Side-chain swaps in an antibody Fv against a Lacticaseibacillus helix-turn-helix protein

The target is a helix-turn-helix domain-containing protein from Lacticaseibacillus: MMLSLKDVREKRGYTQPELAEKVGVSQSLISQMEQGKKNGSVSTNMKLATFLGVSVEAILHGPKFTQSNNEKQEAKR

The starting Fv, with VH and VL each numbered sequentially: VH: QVQLVESGGGVVQPGRSLRLSCAASGFTFSSYNMHWVRQTPDRGLEWVAIISKGGSFKFYADSVKGRFTISRDNYKNTLYLQMNSLRAEDTAVYFCARVLSRRDPSTGLAYWGQGTLVTVSS VL: DIQMTQSPSTLSASVGDRVTITCRASQSINNWLAWYQQKPGKAPKLLIYKVSSLHTGVPSRFSGSGSGTEFTLTISGLQPDDFVTYYCLQDYISSTFGQGTKVEIK

Folding the sequences together gives this model.
């Protein structure tokens, strides 16, 4: 079971700007990585993995991990 | 000082629904991830769900996925748990809990309410 | 879900003893491990977070260690108030409690 960078970031309580500041990159890069549009450098990915306390594979291959029940539950309300 | 007060527990029949509330005070509610945890004498503590501070990330234990929905109202400083399709095994004391830190990976559950009892029996 | 196997389920000891409680995860959880104490009729109390960090106000006789999949809570010099139940919690992404360890007076 793998989670996205976004899921891990939010679980750890960081906004995109806060995480970007901690690893020394732009917020735009974090946003694009979460959308799957870019990969970070080896150095950036190692900092992310270490800071977030996850394997580097979660940063490189973070397929979306959906909680689709909530989306359907909220729509029915 | 941090206070969390659960309410909404009661006795319900299997298959019915119930909504729990957790009123928060003494801190900036919208700055913290929040959790629900339940407990029975025979199974001990069981984590139920997390919601992120902004409400966009939610995650559930396998035992409740598809039946329970965690939500929050950051204007009212209130955490919710909507419990649908209740089963006998959902009988427990339900606690809400706040993480230790706003944005640090040191995410222990430092603050807890007193709990509210939910009993599911026919 | 990540399974947490906590041992022993019950531990008998005397005041002043040094005891250890172990939690084993079904997969690596890095250092996302916390320990809780719970007295009867009360909510759990955070003792240790991130494996080894003592929460504010927790006595130094409590310590934690481990990494990856195996973690221990050590109580050096048990006091009368320590004969209660202890839980580990993994908090990697989902969360899972161990089944608990009741520490009883011998």
């Amino acid at each position: 079971m793998m989670l996205s960078l976004k899921d891990v970031r939010e679980k750890r309580g960081y906004t995109q700007p806060e995480l970007a500041e901690k690893v020394g990159v732009s917020q735009s890069l974090i946003s694009q990585m979460e959308q799957g549009k870019k990969n970070g450098s080896v150095s950036t990915n190692m900092k992310l993995a270490t800071f977030l306390g996850v394997s580097v594979e979660a940063i490189l291959h973070g397929p979306k991990f959906t909680q689709s029940n909530n989306e359907k539950q909220e729509a029915k309300r | 000082q941090v206070q969390l007060v659960e309410s909404g527990g009661g006795v319900v029949q299997p298959g019915r629904s119930l909504r729990l509330s957790c009123a928060a005070s003494g801190f900036t509610f919208s700055s913290y991830n929040m959790h629900w945890v339940r407990q029975t004498p025979d199974r001990g503590l069981e984590w139920v769900a997390i919601i992120s501070k902004g409400g966009s990330f939610k995650f559930y234990a396998d035992s409740v996925k598809g039946r329970f929905t965690i939500s929050r109202d950051n204007y009212k400083n209130t955490l919710y748990l909507q419990m649908n399709s209740l089963r006998a095994e959902d009988t427990a004391v339900y606690f809400c809990a706040r993480v230790l830190s706003r944005r640090d990976p040191s995410t222990g559950l430092a603050y807890w309410g007193q709990g509210t009892l939910v009993t599911v029996s026919s | 879900d990540i399974q947490m196997t906590q041992s022993p389920s019950t531990l008998s000891a005397s005041v002043g003893d040094r005891v250890t409680i172990t939690c084993r995860a079904s997969q690596s959880i890095n250092n996302w491990l916390a320990w809780y104490q719970q007295k009867p009729g009360k909510a759990p109390k955070l003792l240790i977070y991130k494996v080894s960090s003592l929460h504010t106000g927790v006595p130094s006789r409590f310590s934690g260690s481990g990494s990856g999949t195996e973690f221990t809570l050590t109580i050096s010099g048990l006091q009368p108030d320590d004969f209660v139940t202890y839980y580990c919690l993994q908090d990697y992404i989902s969360s899972t409690f161990g089944q608990g360890t009741k520490v009883e007076i011998k």

All structures and binding outcomes here are predictions, with no affinity measurements behind them.

Problem: What does swapping F to R at position 57 of VH, in CDR-H2, do?

Solution: Predicted binding is greatly reduced, so the starting design remains the current lead. VH F57 lies against target D7, E10 and K11, whereas the variant cannot be placed reliably. Arginine probably cannot replace the flat ring against this helix.

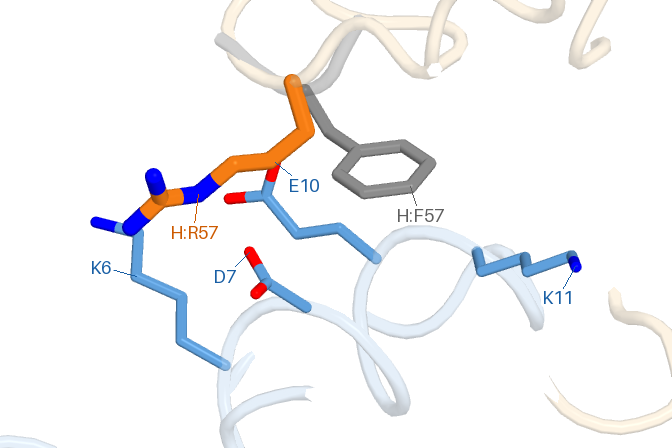
F to R at VH position 57, with the old side chain gray, the new one orange and target K6, D7, E10 and K11 blue. Only one of the repeated predictions is pictured each time, with dashes for its possible hydrogen bonds; the text follows the consensus of the predictions, so the two can differ.

Problem: How does K to P at VH position 53, in CDR-H2, fare?

Solution: The swap is predicted to weaken binding and is dropped. Lysine rests on target G13 and hydrogen-bonds to its backbone, while proline, which has no donor, makes no lasting contact. VH N33 also loses its bond to the target E10 backbone.

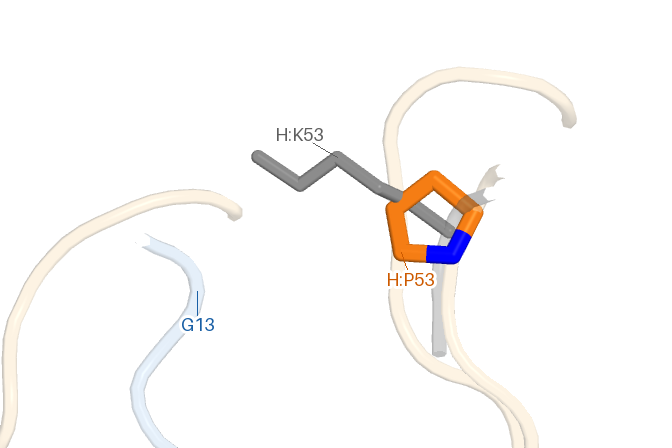
K to P at VH position 53, beside target G13.

Problem: What follows from W to F at VL position 32, in CDR-L1?

Solution: Predicted binding is improved, making this the current lead. Phenylalanine keeps the packing against target R12 and G53 but gives up tryptophan's hydrogen bond to the G53 backbone. The pose shifts, so the smaller ring may let the Fv settle better, though the contacts alone do not explain the gain.

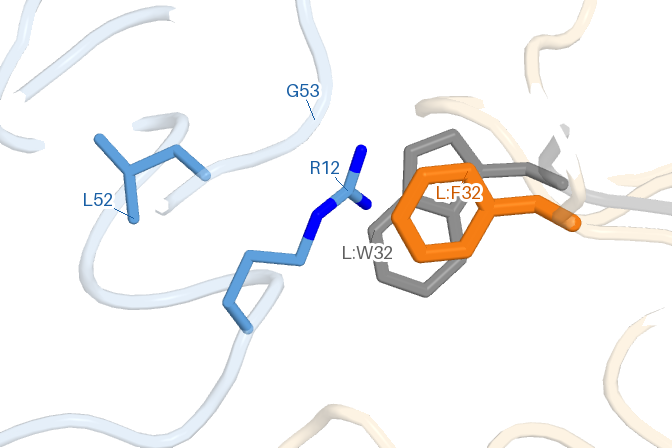
W to F at VL position 32, with target R12, L52 and G53.

Problem: What if VH takes G to S at position 54 (CDR-H2) and D to Y at position 104 (CDR-H3)?

Solution: The predicted effect is positive, and both swaps are kept. Serine hydrogen-bonds to target E10, where glycine has no stable contact. Tyrosine retains aspartate's backbone bonds to target R12 and Y14 and its packing on R12, but not on Y14. The pose also moves, and neither swap can be credited alone.

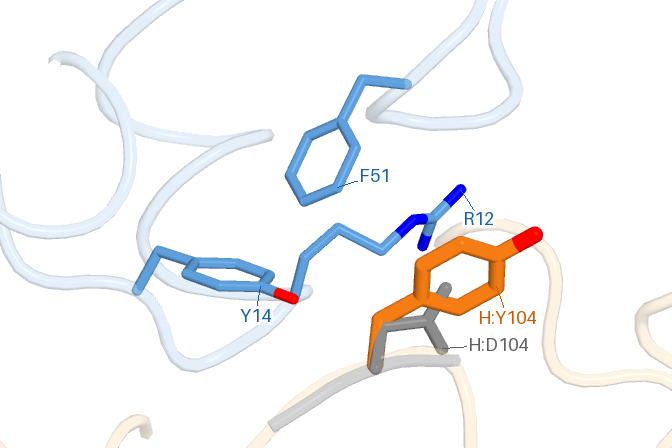
D to Y at VH position 104, with target R12, Y14 and F51.

Problem: How do F to L at VH position 59 (CDR-H2) and I to Y at VL position 93 (CDR-L3) fare together?

Solution: The pair is predicted to boost binding and joins the current lead. Leucine touches target M1, as phenylalanine does. Tyrosine extends isoleucine's reach from target M1 and L3 to M2, V8 and V54, and VH Y104 gains target L52. Wider hydrophobic coverage is a likely reason, although neither swap is tested separately.

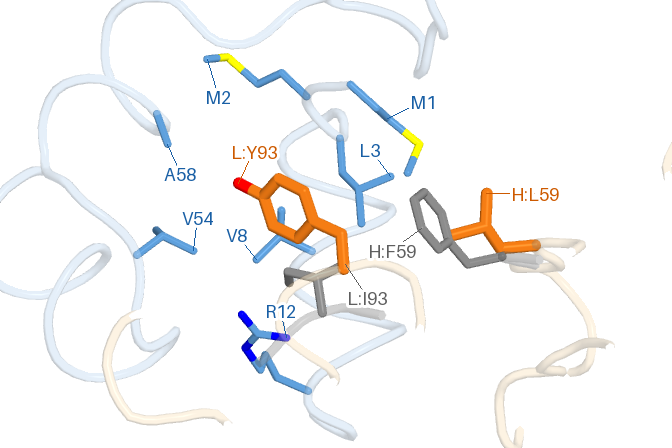
I to Y at VL position 93 and F to L at VH position 59, with target M1, M2, L3, V8 and V54.

Problem: What does S to N at VH position 56, in CDR-H2, do?

Solution: Predicted binding is essentially unchanged, and serine stays. Its hydrogen bond to target E10 gives way to a glancing contact, perhaps tolerated because VH S52 and S54 also bond to E10.

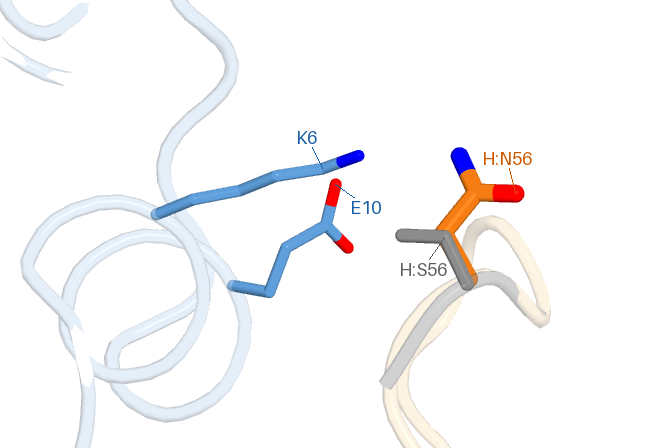
S to N at VH position 56, near target K6 and E10.

Problem: What happens when CDR-L3 of VL takes Y to H at position 92 and Y to G at position 93?

Solution: Predicted binding is sharply reduced, and the current lead stands. Histidine keeps the backbone bond to target R12 but loses V54. Glycine adds a backbone bond to target K11 but surrenders the whole hydrophobic patch. The lost packing probably outweighs a regained salt bridge from VL D91 to target K11.

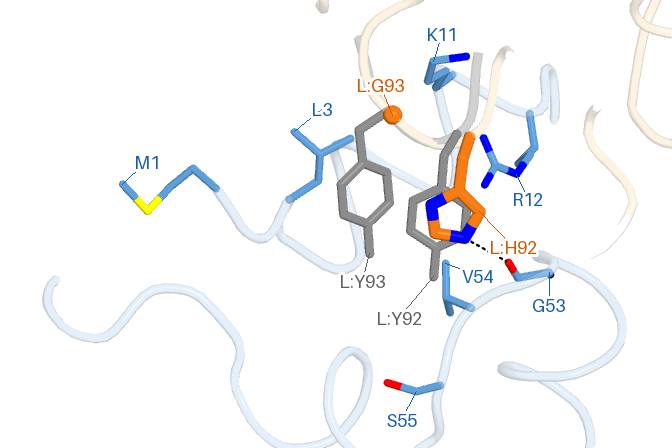
Y to H at VL position 92 and Y to G at 93, with target M1, L3, K11, R12 and V54.

Problem: What about S to A at position 52 with F to Y at position 57, both in CDR-H2 of VH?

Solution: The predicted effect is strongly negative, so neither is kept. Alanine still touches target E10 but lacks the hydroxyl that bonds to it. Tyrosine stays on the helix but loses target L3, and other contacts with target M1, V8 and L52 disappear. Either swap could be responsible.

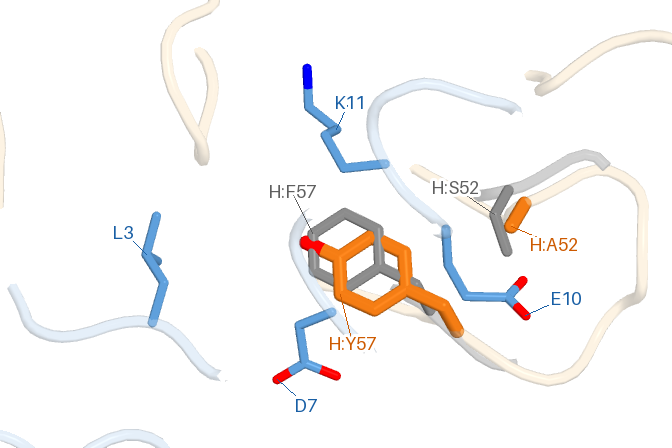
S to A at VH position 52 and F to Y at 57, with target L3, D7, E10 and K11.

Problem: How does S to N at VH position 56 fare alongside S to T at VL position 94 (CDR-L3)?

Solution: Predicted binding is about level, and the current lead stays. Asparagine again forgoes the bond to target E10. Serine and threonine both merely graze target M1, so the added methyl seems to matter little.

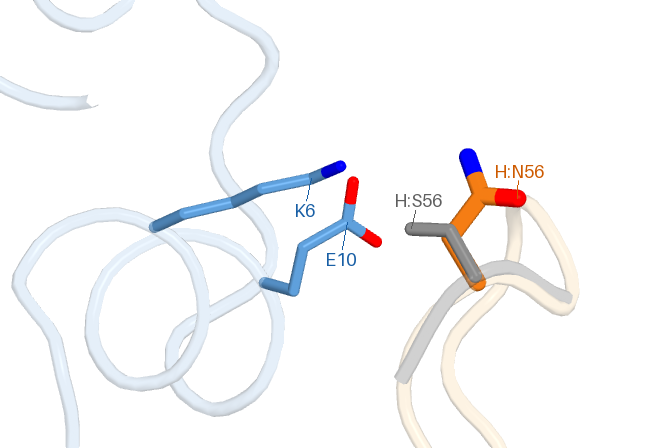
S to N at VH position 56, with target K6 and E10.

Problem: What comes of N to F at VH position 33 (CDR-H1) with F to R at VL position 32?

Solution: The pair is predicted to diminish binding severely and is discarded. No dependable pose emerges, so any explanation is tentative. Phenylalanine cannot make asparagine's hydrogen bonds to the backbone of target E10 and K11, and arginine would put positive charge where a ring meets target R12.

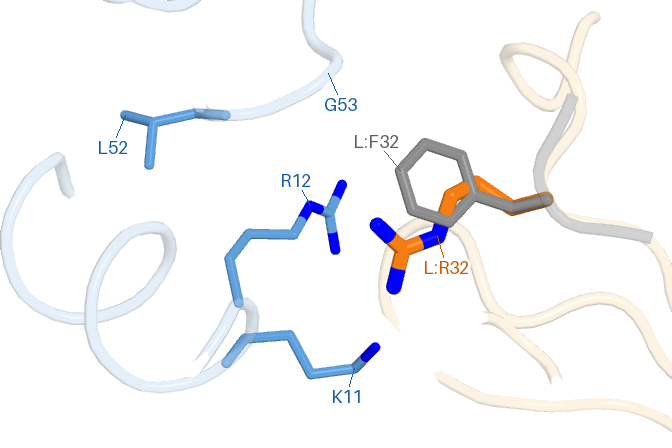
F to R at VL position 32, overlaid on the earlier design's pose, with target K11, R12, L52 and G53.

Problem: What if VH takes F to Q at position 57 and R to Y at position 103 (CDR-H3)?

Solution: Predicted binding is greatly reduced, and both swaps are dropped. The variant's placement is uncertain. It removes the ring lying on target L3, D7, E10 and K11, along with the charge that pairs with target E18, and both losses may matter.

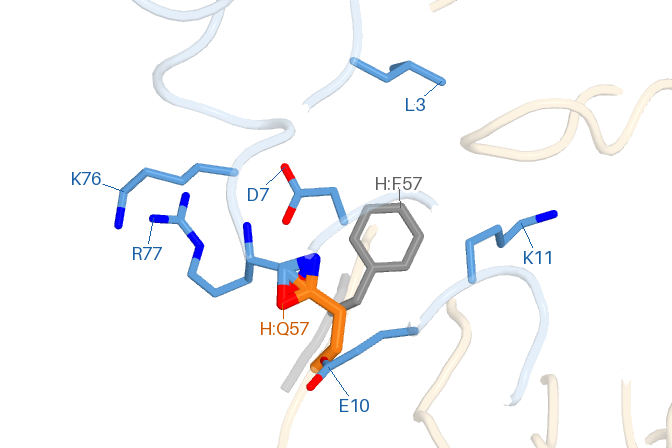
F to Q at VH position 57, with target L3, D7, E10 and K11.

Problem: What does S to E at VH position 54 do?

Solution: The predicted effect is roughly neutral, and serine remains. Glutamate trades the hydrogen bond to target E10 for packing against it, bringing like charges close. A regained backbone bond from VH F57 to target E10 may offset that cost.

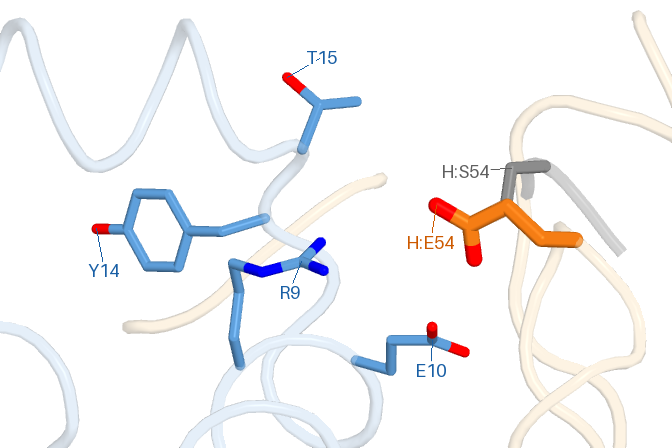
S to E at VH position 54, with target R9, E10, Y14 and T15.

Problem: How does F to S at VH position 57 fare with F to Y at VL position 32?

Solution: This variant is predicted to weaken binding greatly and is set aside. Serine bonds to target D7 and touches E10 but loses the ring's packing on L3, D7 and K11. Tyrosine keeps its packing and adds bonds to target R12 and the L52 backbone. The new polar contacts apparently cannot repay the packing lost here and elsewhere.

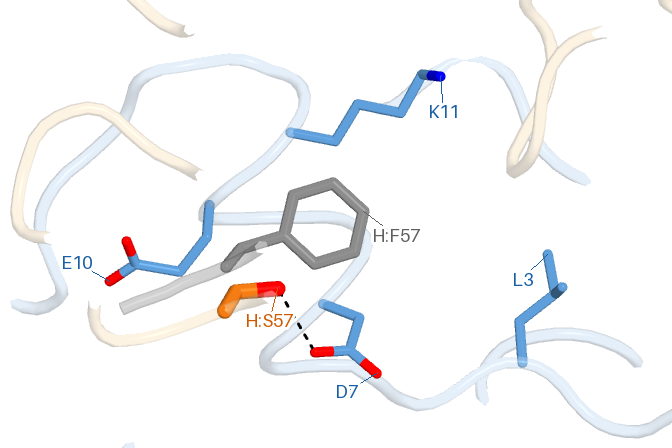
F to S at VH position 57, with target L3, D7, E10 and K11.

Problem: What results from N to L at VH position 33 and Y to W at VL position 92?

Solution: Predicted binding is reduced, so the current lead holds. Leucine touches target K11 but cannot bond to the backbone there or at E10. Tryptophan keeps tyrosine's contacts and bonds to the target G53 backbone, while VL N30 loses its own bond there. Losing asparagine's bonds is a plausible cause, but is not isolated.

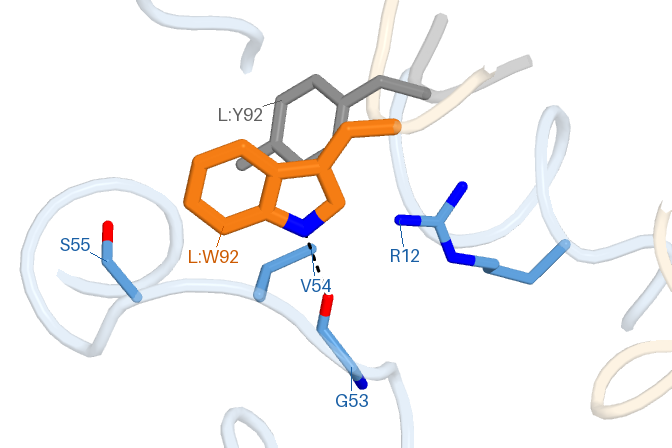
Y to W at VL position 92, with target R12, G53, V54 and S55.

Problem: What about S to Y at VH position 54 with Y to H at VL position 92?

Solution: The predicted effect is negative, and neither swap carries forward. Tyrosine loses serine's bond to target E10 and only brushes T15. Histidine gains a bond to the target G53 backbone but again leaves V54, which may favor a larger, less polar ring.

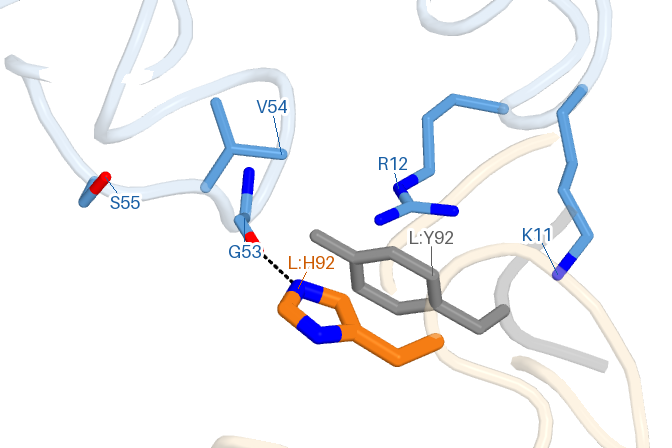
Y to H at VL position 92, with target R12, G53 and V54.

Problem: What happens when VH takes S to K at position 56 and F to Y at position 57?

Solution: The pair is predicted to diminish binding sharply and is not kept. Lysine hardly reaches target E10, losing serine's bond. As in the other VH Y57 variant, the ring leaves target L3, and other contacts with M1 and V8 vanish. This suggests the added hydroxyl fits poorly, though it is never tested alone.

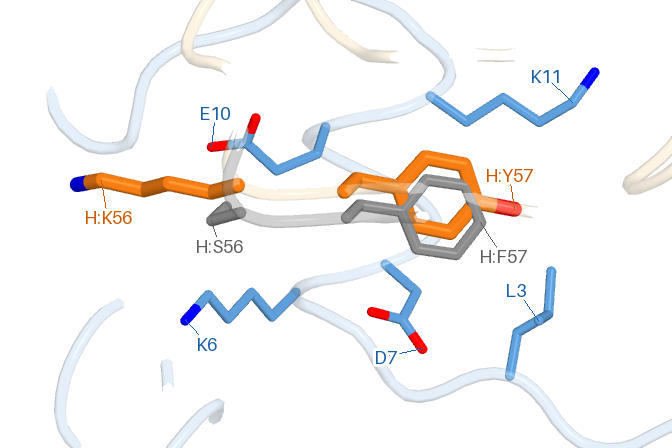
S to K at VH position 56 and F to Y at 57, with target L3, K6, D7, E10 and K11.

The best design carries VH S54, L59 and Y104 with VL F32 and Y93, and its predicted binding is greatly improved over the start, with a confidently modelled interface: VH: QVQLVESGGGVVQPGRSLRLSCAASGFTFSSYNMHWVRQTPDRGLEWVAIISKSGSFKLYADSVKGRFTISRDNYKNTLYLQMNSLRAEDTAVYFCARVLSRRYPSTGLAYWGQGTLVTVSS VL: DIQMTQSPSTLSASVGDRVTITCRASQSINNFLAWYQQKPGKAPKLLIYKVSSLHTGVPSRFSGSGSGTEFTLTISGLQPDDFVTYYCLQDYYSSTFGQGTKVEIK

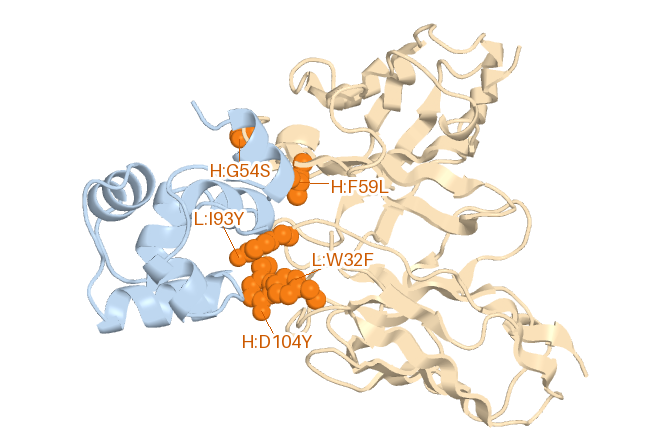
The final complex, with the target pale blue, the binder pale orange and side chains that differ from the start as orange spheres.

The predictions favor aromatic packing around a hydrogen-bonded center. Phenylalanine at VH 57 covers target L3 and the helix face at D7, E10 and K11. VL Y92 meets target V54, and VL Y93 spans the hydrophobic patch from M1 to V54. VL F32 and VH Y104 both lie against target R12, with phenylalanine preferred over tryptophan at VL 32.

Among polar residues, the favored design keeps VH N33 and K53 bonding to the target backbone, a small hydroxyl at VH 52 for target E10, and a positive charge at VH 103 for target E18. Apart from K53, these rest on paired swaps. VH 54 tolerates glutamate, VH 56 asparagine and VL 94 threonine, without predicted gain.

The predictions disfavor replacing VH F57, putting proline at VH 53, and the combinations that shrink the CDR-L3 rings or make VH 33 hydrophobic. Extra hydrogen bonds or a salt bridge do not rescue the variants that give up this aromatic packing.